# Shaping an antibody Fv against ribosomal protein bS18

The target was bS18, a protein of the small ribosomal subunit, from Nitrobacter winogradskyi. The modelled site combined a helical face, where basic and hydrophobic side chains lay together, with neighbouring loops.

Target sequence: MADAGARRPFFRRRKTCPFTGANAPKIDYKDSKLLMRYVSERGKIVPSRITAVSAKKQRELARAVKRARFLGLLPYVIR

Starting Fv: VH: QITLKESGPTLVKPTQTLTLTCTVSGFSRSRILAHWIRQPPGKALEWLGVIGANNSTEYNAAFMSRLTITKDNSKNQVVLTMNNMDPVDTATYYCARLAIRSTTADYWGQGTLVTVSS VL: DIQMTQSPSSLSASVGDRVTITCKASQDIYNNLAWYQQKPGKAPKLLIYDASNRFTGVPDRFSGSGYGTDFTFTISSLQPEDIATYFCQQNYGLPYTFGQGTKLEIK

Here is the predicted structure of the unmutated complex.
């Protein structure tokens, strides 16, 4: 199984948005590893109720994922 | 060695459709990612659109109703089609490589003059 | 659309002078700013990307800085071959808009 790490959301039990705060990672379309943590095996963005991503950051994430796919940095369907 | 070259130069009458072909070489794995950009005489550059992976396109909203960008990886070609040309569309048209990691136009064709007049 | 405003529109300088051109974005574009050089009758050439990174083969006298909305392009010691028009471009949001250009001449 080549991509076991990419298939499992690590967000179980998160209480706050991972993208807010002084040390939060930037949502960056060039950072394919970060983006893949928030994309399911079917190529859909993991729901915010699971990730605790805020509504604003969820829209930023969707834009970044769309841009990354446009550039060929992410597949449209994972596996 | 990355190169791009636009077809032309072209004379087009008002209302006619412009078709420009950009022939490219040196692109990695036949992944042709390209911008189209134009420059009216003596004026600023205008970004028209870009074609990405899997033939996905994004267009400048000002032109999107009459602009189509396609590509043929087997022929190393990117094609711009612009309908309903008007004299204000007279410009030098450039194709340029879309740099994946910076999204800039890092390598440009020499440009081709498109004149729209009766 | 994100508007890019360059200053000045034109300038004249002597060989050896330090030249500074500025570019202002109408909204936060972070570091998503490029600078291009265009000589008369020629296609533009990329000089600087991501606000401060020199593209391959670009001489050290060309530099860029800035973040957010205010960006600066500098030629540390002007050479005769630097006569050109210089453009900034934002690549943060579509459409990837250009500044109106700065024409640089030698006195």
């Amino acid at each position: 199984m080549a991509d076991a790490g990419a298939r499992r959301p690590f967000f179980r039990r998160r209480k706050t948005c991972p993208f807010t705060g002084a040390n939060a990672p930037k949502i960056d379309y060039k950072d394919s590893k970060l983006l893949m943590r928030y994309v399911s095996e079917r190529g859909k963005i993991v729901p915010s109720r699971i990730t605790a991503v805020s509504a604003k950051k969820q829209r930023e994430l969707a834009r970044a994922v769309k841009r990354a796919r446009f550039l060929g940095l992410l597949p449209y369907v994972i596996r | 060695q990355i190169t791009l070259k636009e077809s032309g130069p072209t004379l087009v009458k008002p209302t006619q459709t412009l078709t420009l072909t950009c022939t490219v070489s040196g692109f990695s794995r036949s992944r042709i990612l390209a911008h189209w950009i134009r420059q009216p005489p003596g004026k600023a550059l205008e970004w028209l659109g870009v074609i990405g992976a899997n033939n996905s396109t994004e267009y400048n909203a000002a032109f999107m109703s009459r602009l189509t960008i396609t590509k043929d990886n087997s022929k190393n070609q990117v094609v711009l089609t612009m309908n309903n040309m008007d004299p204000v569309d007279t410009a030098t048209y450039y194709c340029a490589r879309l740099a994946i990691r910076s999204t800039t136009a890092d390598y440009w064709g020499q440009g081709t003059l498109v004149t729209v007049s009766s | 659309d994100i508007q890019m405003t360059q200053s000045p529109s034109s300038l004249s300088a002597s060989v050896g002078d330090r030249v500074t051109i500025t570019c202002k974005a109408s909204q936060d574009i972070y570091n998503n700013l490029a600078w291009y050089q265009q000589k008369p009758g020629k296609a533009p050439k990329l000089l600087i990307y991501d606000a401060s990174n020199r593209f391959t083969g670009v001489p050290d006298r060309f530099s860029g800085s800035g973040y957010g909305t205010d960006f600066t392009f500098t030629i540390s010691s002007l050479q005769p071959e630097d006569i050109a028009t210089y453009f900034c471009q934002q690549n943060y949001g579509l459409p990837y808009t250009f500044g109106q250009g700065t024409k640089l001449e030698i006195k």

None of these antibodies was made or assayed, so every structure and outcome is a computed prediction. Numbering is sequential along each chain, following no antibody scheme. Binder residues carry VH or VL, and unprefixed residues belong to the target. Each variant was built on the working design, the best so far, and compared with it.

## 1. VH L33Y + VH T103L + VL G93D

This set was predicted to be very helpful and became the working design. The starting Fv could not be placed reliably on the target. Now VH Tyr33 in CDR-H1 lay against Leu71 and hydrogen-bonded to its backbone, VH Leu103 in CDR-H3 nestled among Tyr29, Arg67 and Leu71, and VL Asp93 in CDR-L3 formed a salt bridge with Arg63. Each pairing made chemical sense, but their contributions could not be separated.

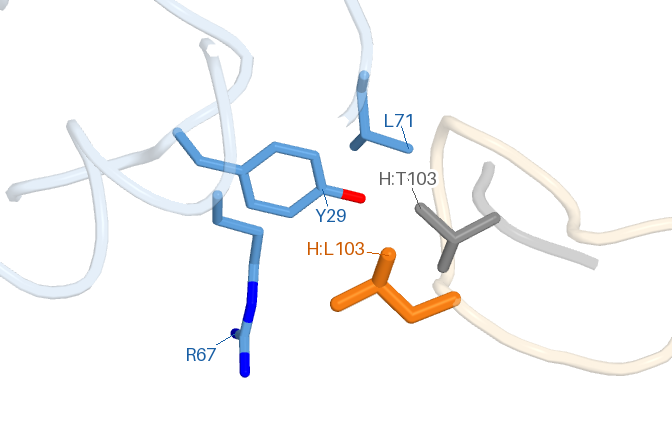
VH T103L beside Tyr29, Arg67 and Leu71, with the old side chain gray, the new one orange and target residues blue. In every panel, a dashed line is a polar contact in that particular model; only those that persist from model to model count as bonds in the text.

## 2. VH R31K + VH Y33L + VH L103G + VL N53S

These mutations were predicted to be severely harmful, leaving no dependable pose. VH Arg31 had only grazed the target, and VL Asn53 had no lasting contact. Removing both VH Tyr33 and VH Leu103 from around Leu71 seemed the likelier cause.

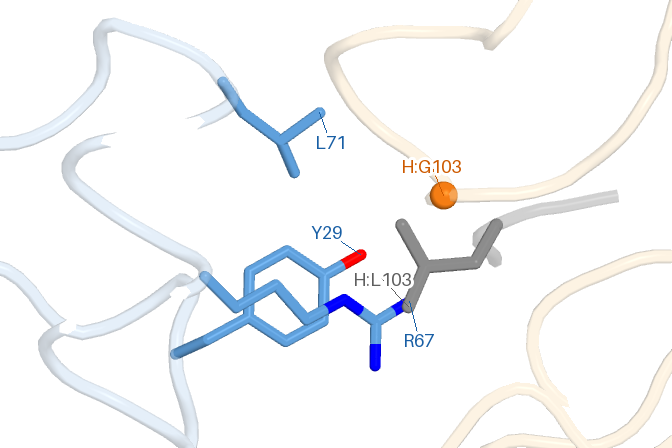
VH L103G with Tyr29, Arg67 and Leu71.

## 3. VH N54G + VH L103T

The pair was predicted to be harmful. VH Thr103 kept Tyr29 but lost Arg67 and Leu71, and the VH Tyr33 hydrogen bond disappeared. In CDR-H2, VH Gly54 gave up only a faint touch on Tyr76. Threonine was probably too short and polar to replace leucine.

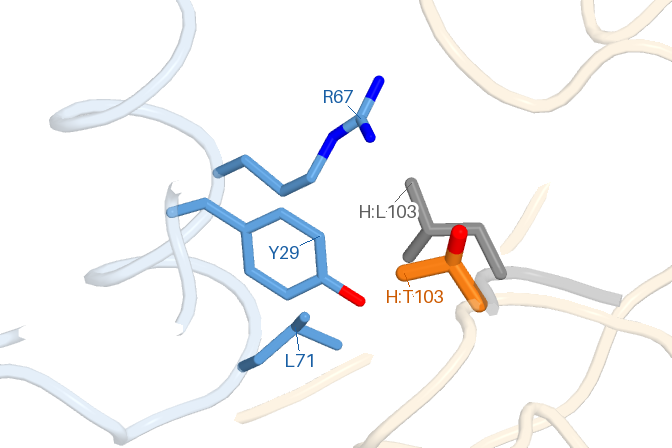
VH L103T near Tyr29, Arg67 and Leu71.

## 4. VH A34V + VL Y30S

Predicted to be slightly helpful, both mutations were carried forward. Neither residue at VH 34 engaged the target. In CDR-L1, serine removed the glancing contacts of VL Tyr30 with Lys56 and Glu60, and the VL Asp93 salt bridge also went. The contacts did not explain the gain.

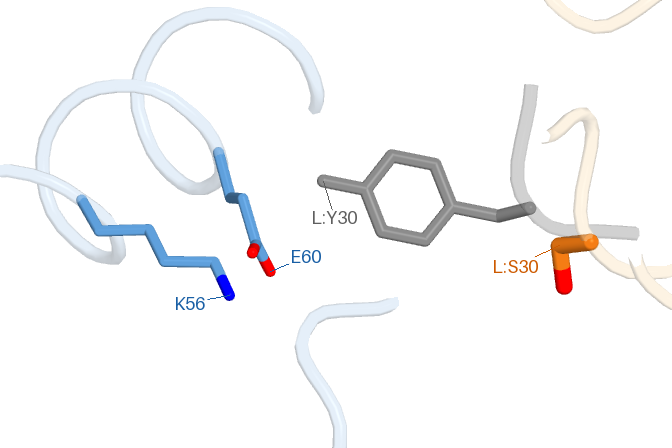
VL Y30S with Lys56 and Glu60.

## 5. VH N54G + VH N55D + VL N32R + VL L94S

This combination was predicted to be harmless but no better, and was not kept. Only VL Arg32 gained a contact, hydrogen-bonding to Tyr29 while bringing its positive charge near Lys30. Those effects may have cancelled.

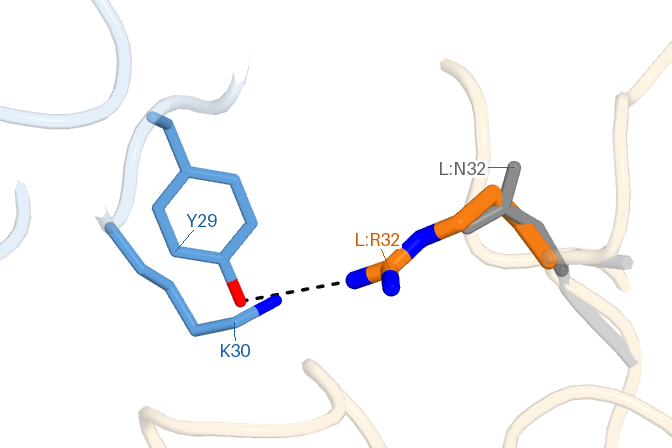
VL N32R beside Tyr29 and Lys30.

## 6. VH V50M + VH I51M + VH E58W + VL D93E

Together these were predicted to be very harmful, and the complex could no longer be modelled with confidence. VH Val50 and VH Glu58 had rested against Phe70, with VH Ile51 at its fringe, while VL Asp93 had skimmed Arg63. Larger side chains may have crowded the space for Phe70.

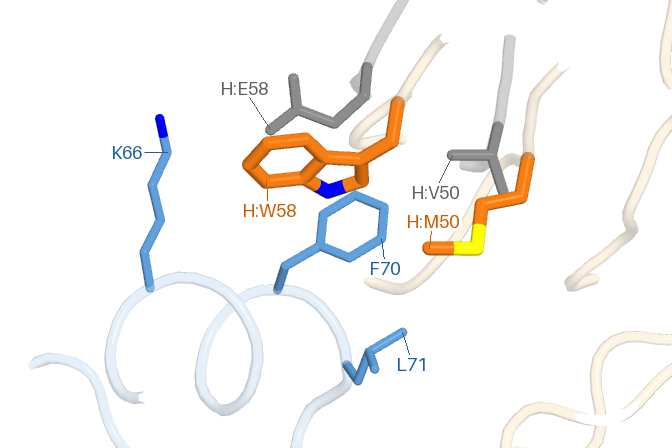
VH E58W + VH V50M with Lys66, Phe70 and Leu71.

## 7. VH S30N + VH Y33L + VH N54G + VH N55D

The predicted effect was harmful. VH Leu33 scarcely reached Leu71 and had no hydroxyl for its backbone, although VH Arg31 picked up a hydrogen bond there. The other mutated positions stayed off the target, so looser packing on Leu71 was a plausible cause.

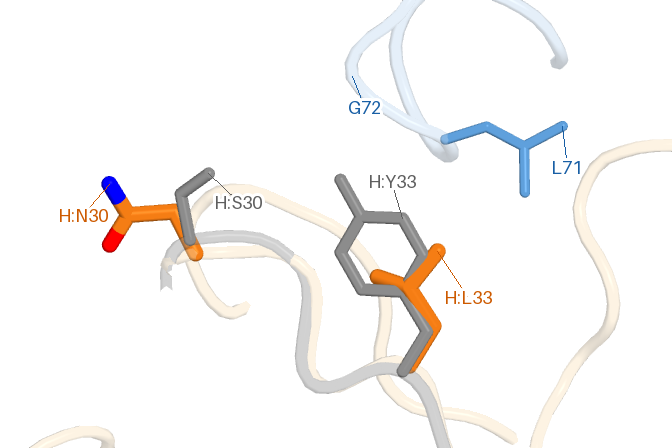
VH Y33L + VH S30N with Leu71 and Gly72.

## 8. VH R31L + VH S102L

The two leucines were predicted to be strongly harmful. VH Leu31 lost the arginine's light contacts with Leu71, Gly72 and Leu73, while VH 102 still just brushed Tyr29. In CDR-L3, a backbone hydrogen bond to Arg63 gave way to one with Arg67. These modest shifts hardly accounted for so large a loss.

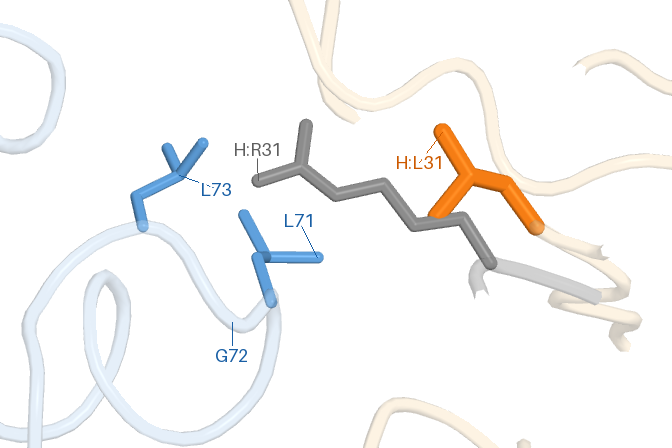
VH R31L near Leu71, Gly72 and Leu73.

## 9. VH S30N + VH A99S + VL N32R + VL L94S

This variant was predicted to be mildly helpful and became the working design. Of the new residues, only VL Arg32 reached the target, grazing Tyr29. VL Tyr96 gained a hydrogen bond to Arg67, while packing was lost between VH Arg101 and Lys30 and between VH Leu103 and Leu71. Any benefit was probably indirect.

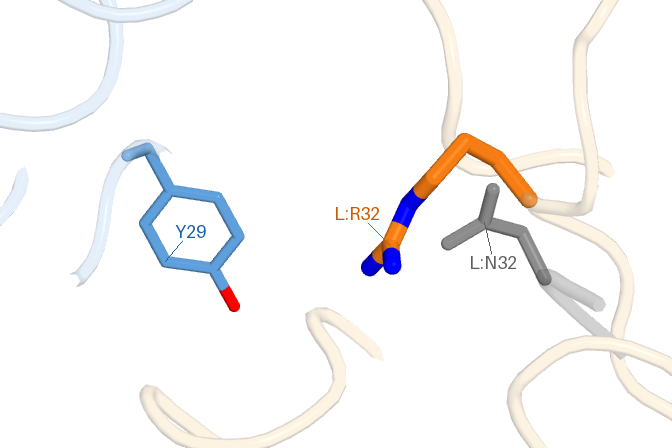
VL N32R beside Tyr29.

## 10. VH N30S + VH L103T + VL S94L

Restoring these starting residues was predicted to be very harmful. VH Thr103 held Tyr29, adding a backbone hydrogen bond, but released Arg67, which VL Leu94 now touched. VH Ser30 made no contact. Nearby, VH Ile100 left Leu71 and VH Arg101 lost its backbone bond to Tyr29, suggesting that VH Leu103 had helped seat the whole loop.

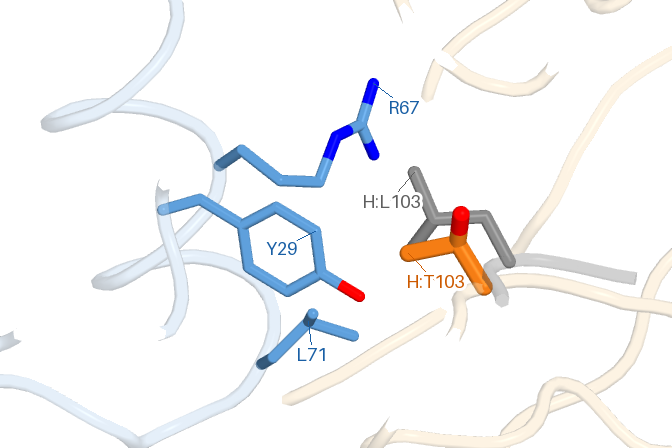
VH L103T with Tyr29, Arg67 and Leu71.

## 11. VH Y33L + VH N54G

These mutations were predicted to be harmless, and the working design stayed unchanged. VH Leu33 lost the tyrosine's hydrogen bond but, unlike in variant 7, remained packed against Leu71. VH Arg31 bonded to the backbones of Leu71 and Gly72, perhaps compensating, and VH Gly54 merely brushed Tyr76. Tyrosine thus looked replaceable when the packing survived.

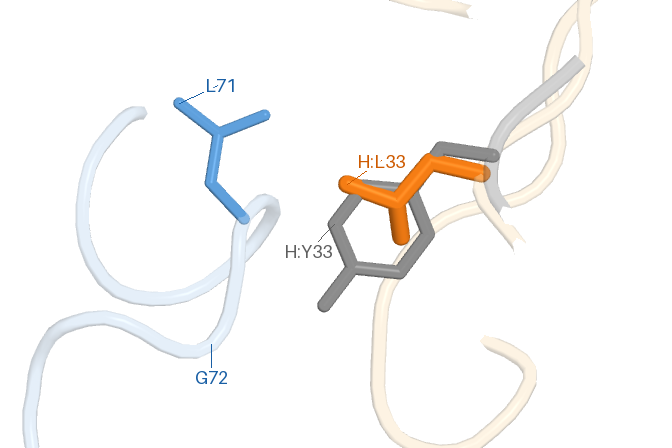
VH Y33L near Leu71 and Gly72.

## 12. VH E58Y + VH R101E + VL N91D

The set was predicted to be neutral and was not adopted. VH Glu101 kept its backbone bonds to Tyr29 and Lys30 and added a salt bridge to Lys30. VL Asp91 turned a faint contact with Arg67 into a salt bridge and backbone bond, and VH Tyr58 reached Lys66 as well as Phe70. Acids suited this basic surface, but hydrogen bonds lost from VL Tyr92 and VL Tyr96 may have offset the gains.

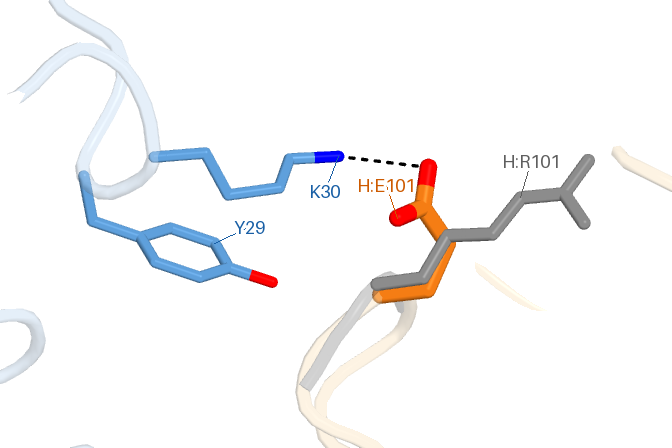
VH R101E with Tyr29 and Lys30.

## 13. VH R31L + VH L98W

This pair was predicted to be severely harmful, with no trustworthy placement. VH Leu98 had sat against Leu71, where tryptophan may not have fitted. However, VH R31L had also featured in the large loss of variant 8, so bulk alone could not be blamed.

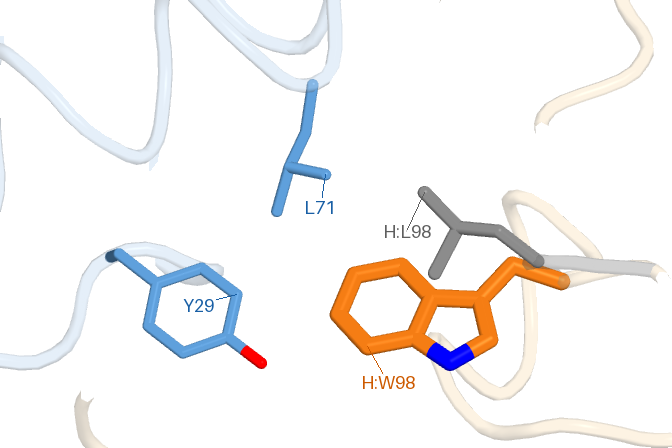
VH L98W with Tyr29 and Leu71, the old binder laid onto the new pose.

## 14. VH S102M + VH L103W

Enlarging both residues was predicted to be harmful. VH Trp103 extended beyond Tyr29 and Arg67 to Phe70 and Leu71, while VH Met102 remained marginal. Meanwhile VH Glu58 came off Phe70 and VH Leu98 off Leu71. The indole apparently gained its contacts at its neighbours' expense.

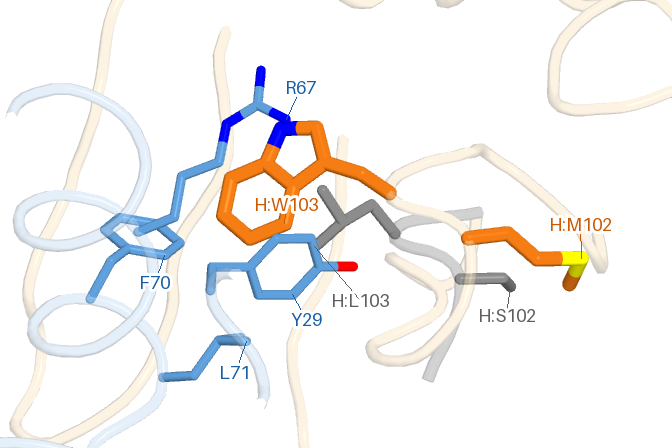
VH L103W + VH S102M with Tyr29, Arg67, Phe70 and Leu71.

## 15. VH V50W + VH T57I

These CDR-H2 mutations were predicted to be harmful. VH Trp50 met Phe70 as valine had, and VH 57 still only skimmed it. Despite new contacts elsewhere, VH Glu58 and VH Leu98 again lost their packing, and VL Tyr96 its bond to Arg67. Extra bulk may have shifted the fit.

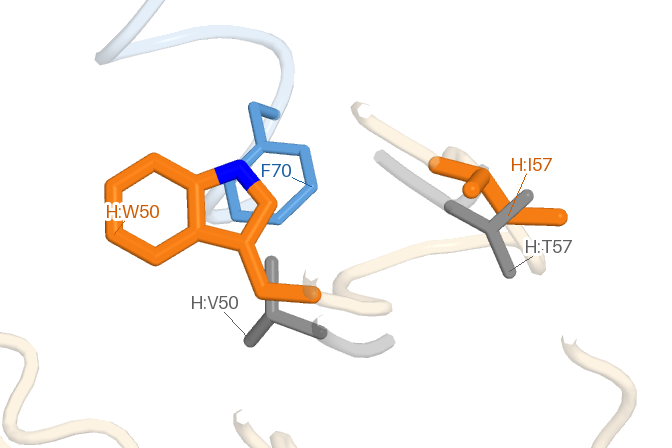
VH V50W + VH T57I beside Phe70.

## 16. VH R31M + VH L103V

The prediction for this pair was harmful. VH Val103 retained Tyr29 and Arg67, but VH Met31 lost the arginine's light contacts. VH Ala53 also left Leu71, and VL Tyr92 lost its backbone bond to Arg67. Either the missing guanidinium or the shorter valine could have been responsible.

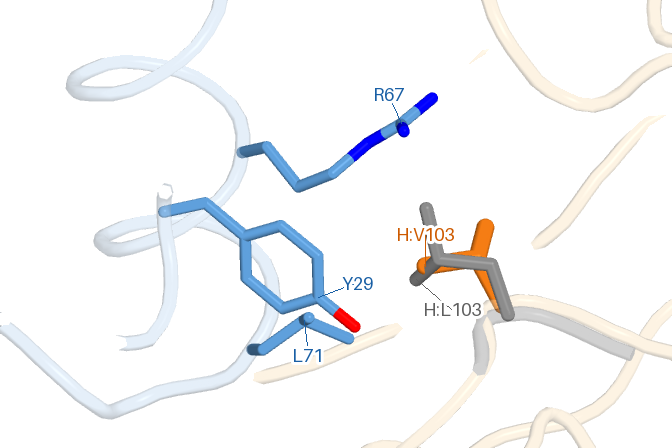
VH L103V near Tyr29, Arg67 and Leu71.

## 17. VH G52Y + VH I100Q + VL D93W

This trio was predicted to be highly harmful, and the pose became uncertain. VH Ile100 had covered Leu71 and Leu73, a greasy patch poorly suited to glutamine. VH Gly52 had lain just beside Phe70, and VL Asp93 beside Arg63 and Arg67, so large rings there may also have interfered.

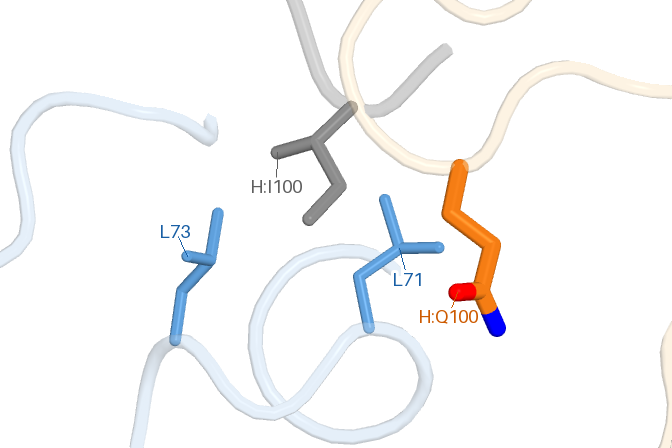
VH I100Q with Leu71 and Leu73.

## 18. VH T104S + VL D93E

These conservative mutations were predicted to be harmless, without improving on the working design. The longer VL Glu93 formed a salt bridge with Arg63, which aspartate had only grazed, and VH 104 stayed out of contact. Possibly offsetting this, VL Tyr96 lost its bond to Arg67 and VL Arg32 approached that like charge.

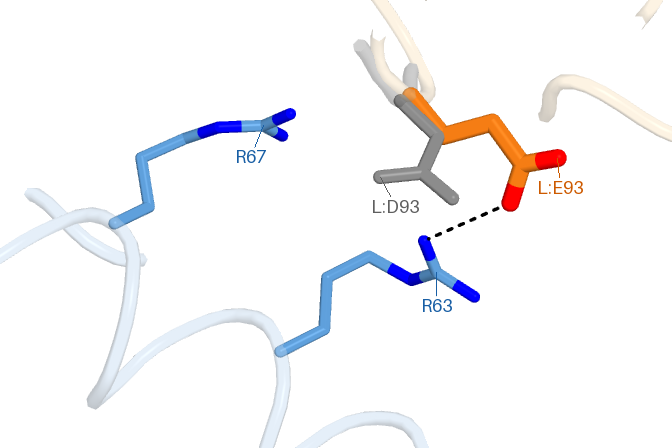
VL D93E beside Arg63 and Arg67.

## The final design and what the target favored

Variant 9 was the best overall, predicted to be far better than the start, with a moderately confident interface. It carried S30N + L33Y + A34V + A99S + T103L in VH and Y30S + N32R + G93D + L94S in VL.

Final Fv: VH: QITLKESGPTLVKPTQTLTLTCTVSGFSRNRIYVHWIRQPPGKALEWLGVIGANNSTEYNAAFMSRLTITKDNSKNQVVLTMNNMDPVDTATYYCARLSIRSLTADYWGQGTLVTVSS VL: DIQMTQSPSSLSASVGDRVTITCKASQDISNRLAWYQQKPGKAPKLLIYDASNRFTGVPDRFSGSGYGTDFTFTISSLQPEDIATYFCQQNYDSPYTFGQGTKLEIK

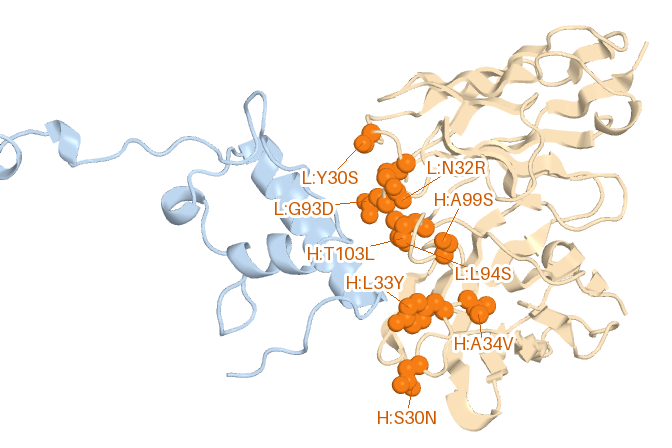
The final complex, with the target pale blue, the binder pale orange and side chains that differ from the start as orange spheres.

The predictions favored a close, largely hydrophobic fit around Phe70 and Leu71. VH Val50, VH Ser56 and VH Glu58 surrounded Phe70, and VH Ala53 bonded to it backbone to backbone. Leu71 was covered by VH Tyr33, VH Ala53, VH Leu98 and VH Ile100. The CDR-H3 backbone held Tyr29 and Lys30, while VL Tyr92 and VL Tyr96 offered hydrogen bonds to Arg63 and Arg67.

The preferred side chains were medium-sized aliphatics at VH 98, 100 and 103, compact residues at VH 50 and 52, and one able to pack against Leu71 at VH 33. Every variant that replaced VH Leu103 or VH Arg31 fared worse, although neither was changed alone. Added salt bridges brought no clear gain in variants 12 and 18, and one between VH Glu58 and Lys66 arose only in harmful variants. Above all, the predictions favored preserving the packing around Phe70 and Leu71 and avoiding extra bulk there, especially tryptophan.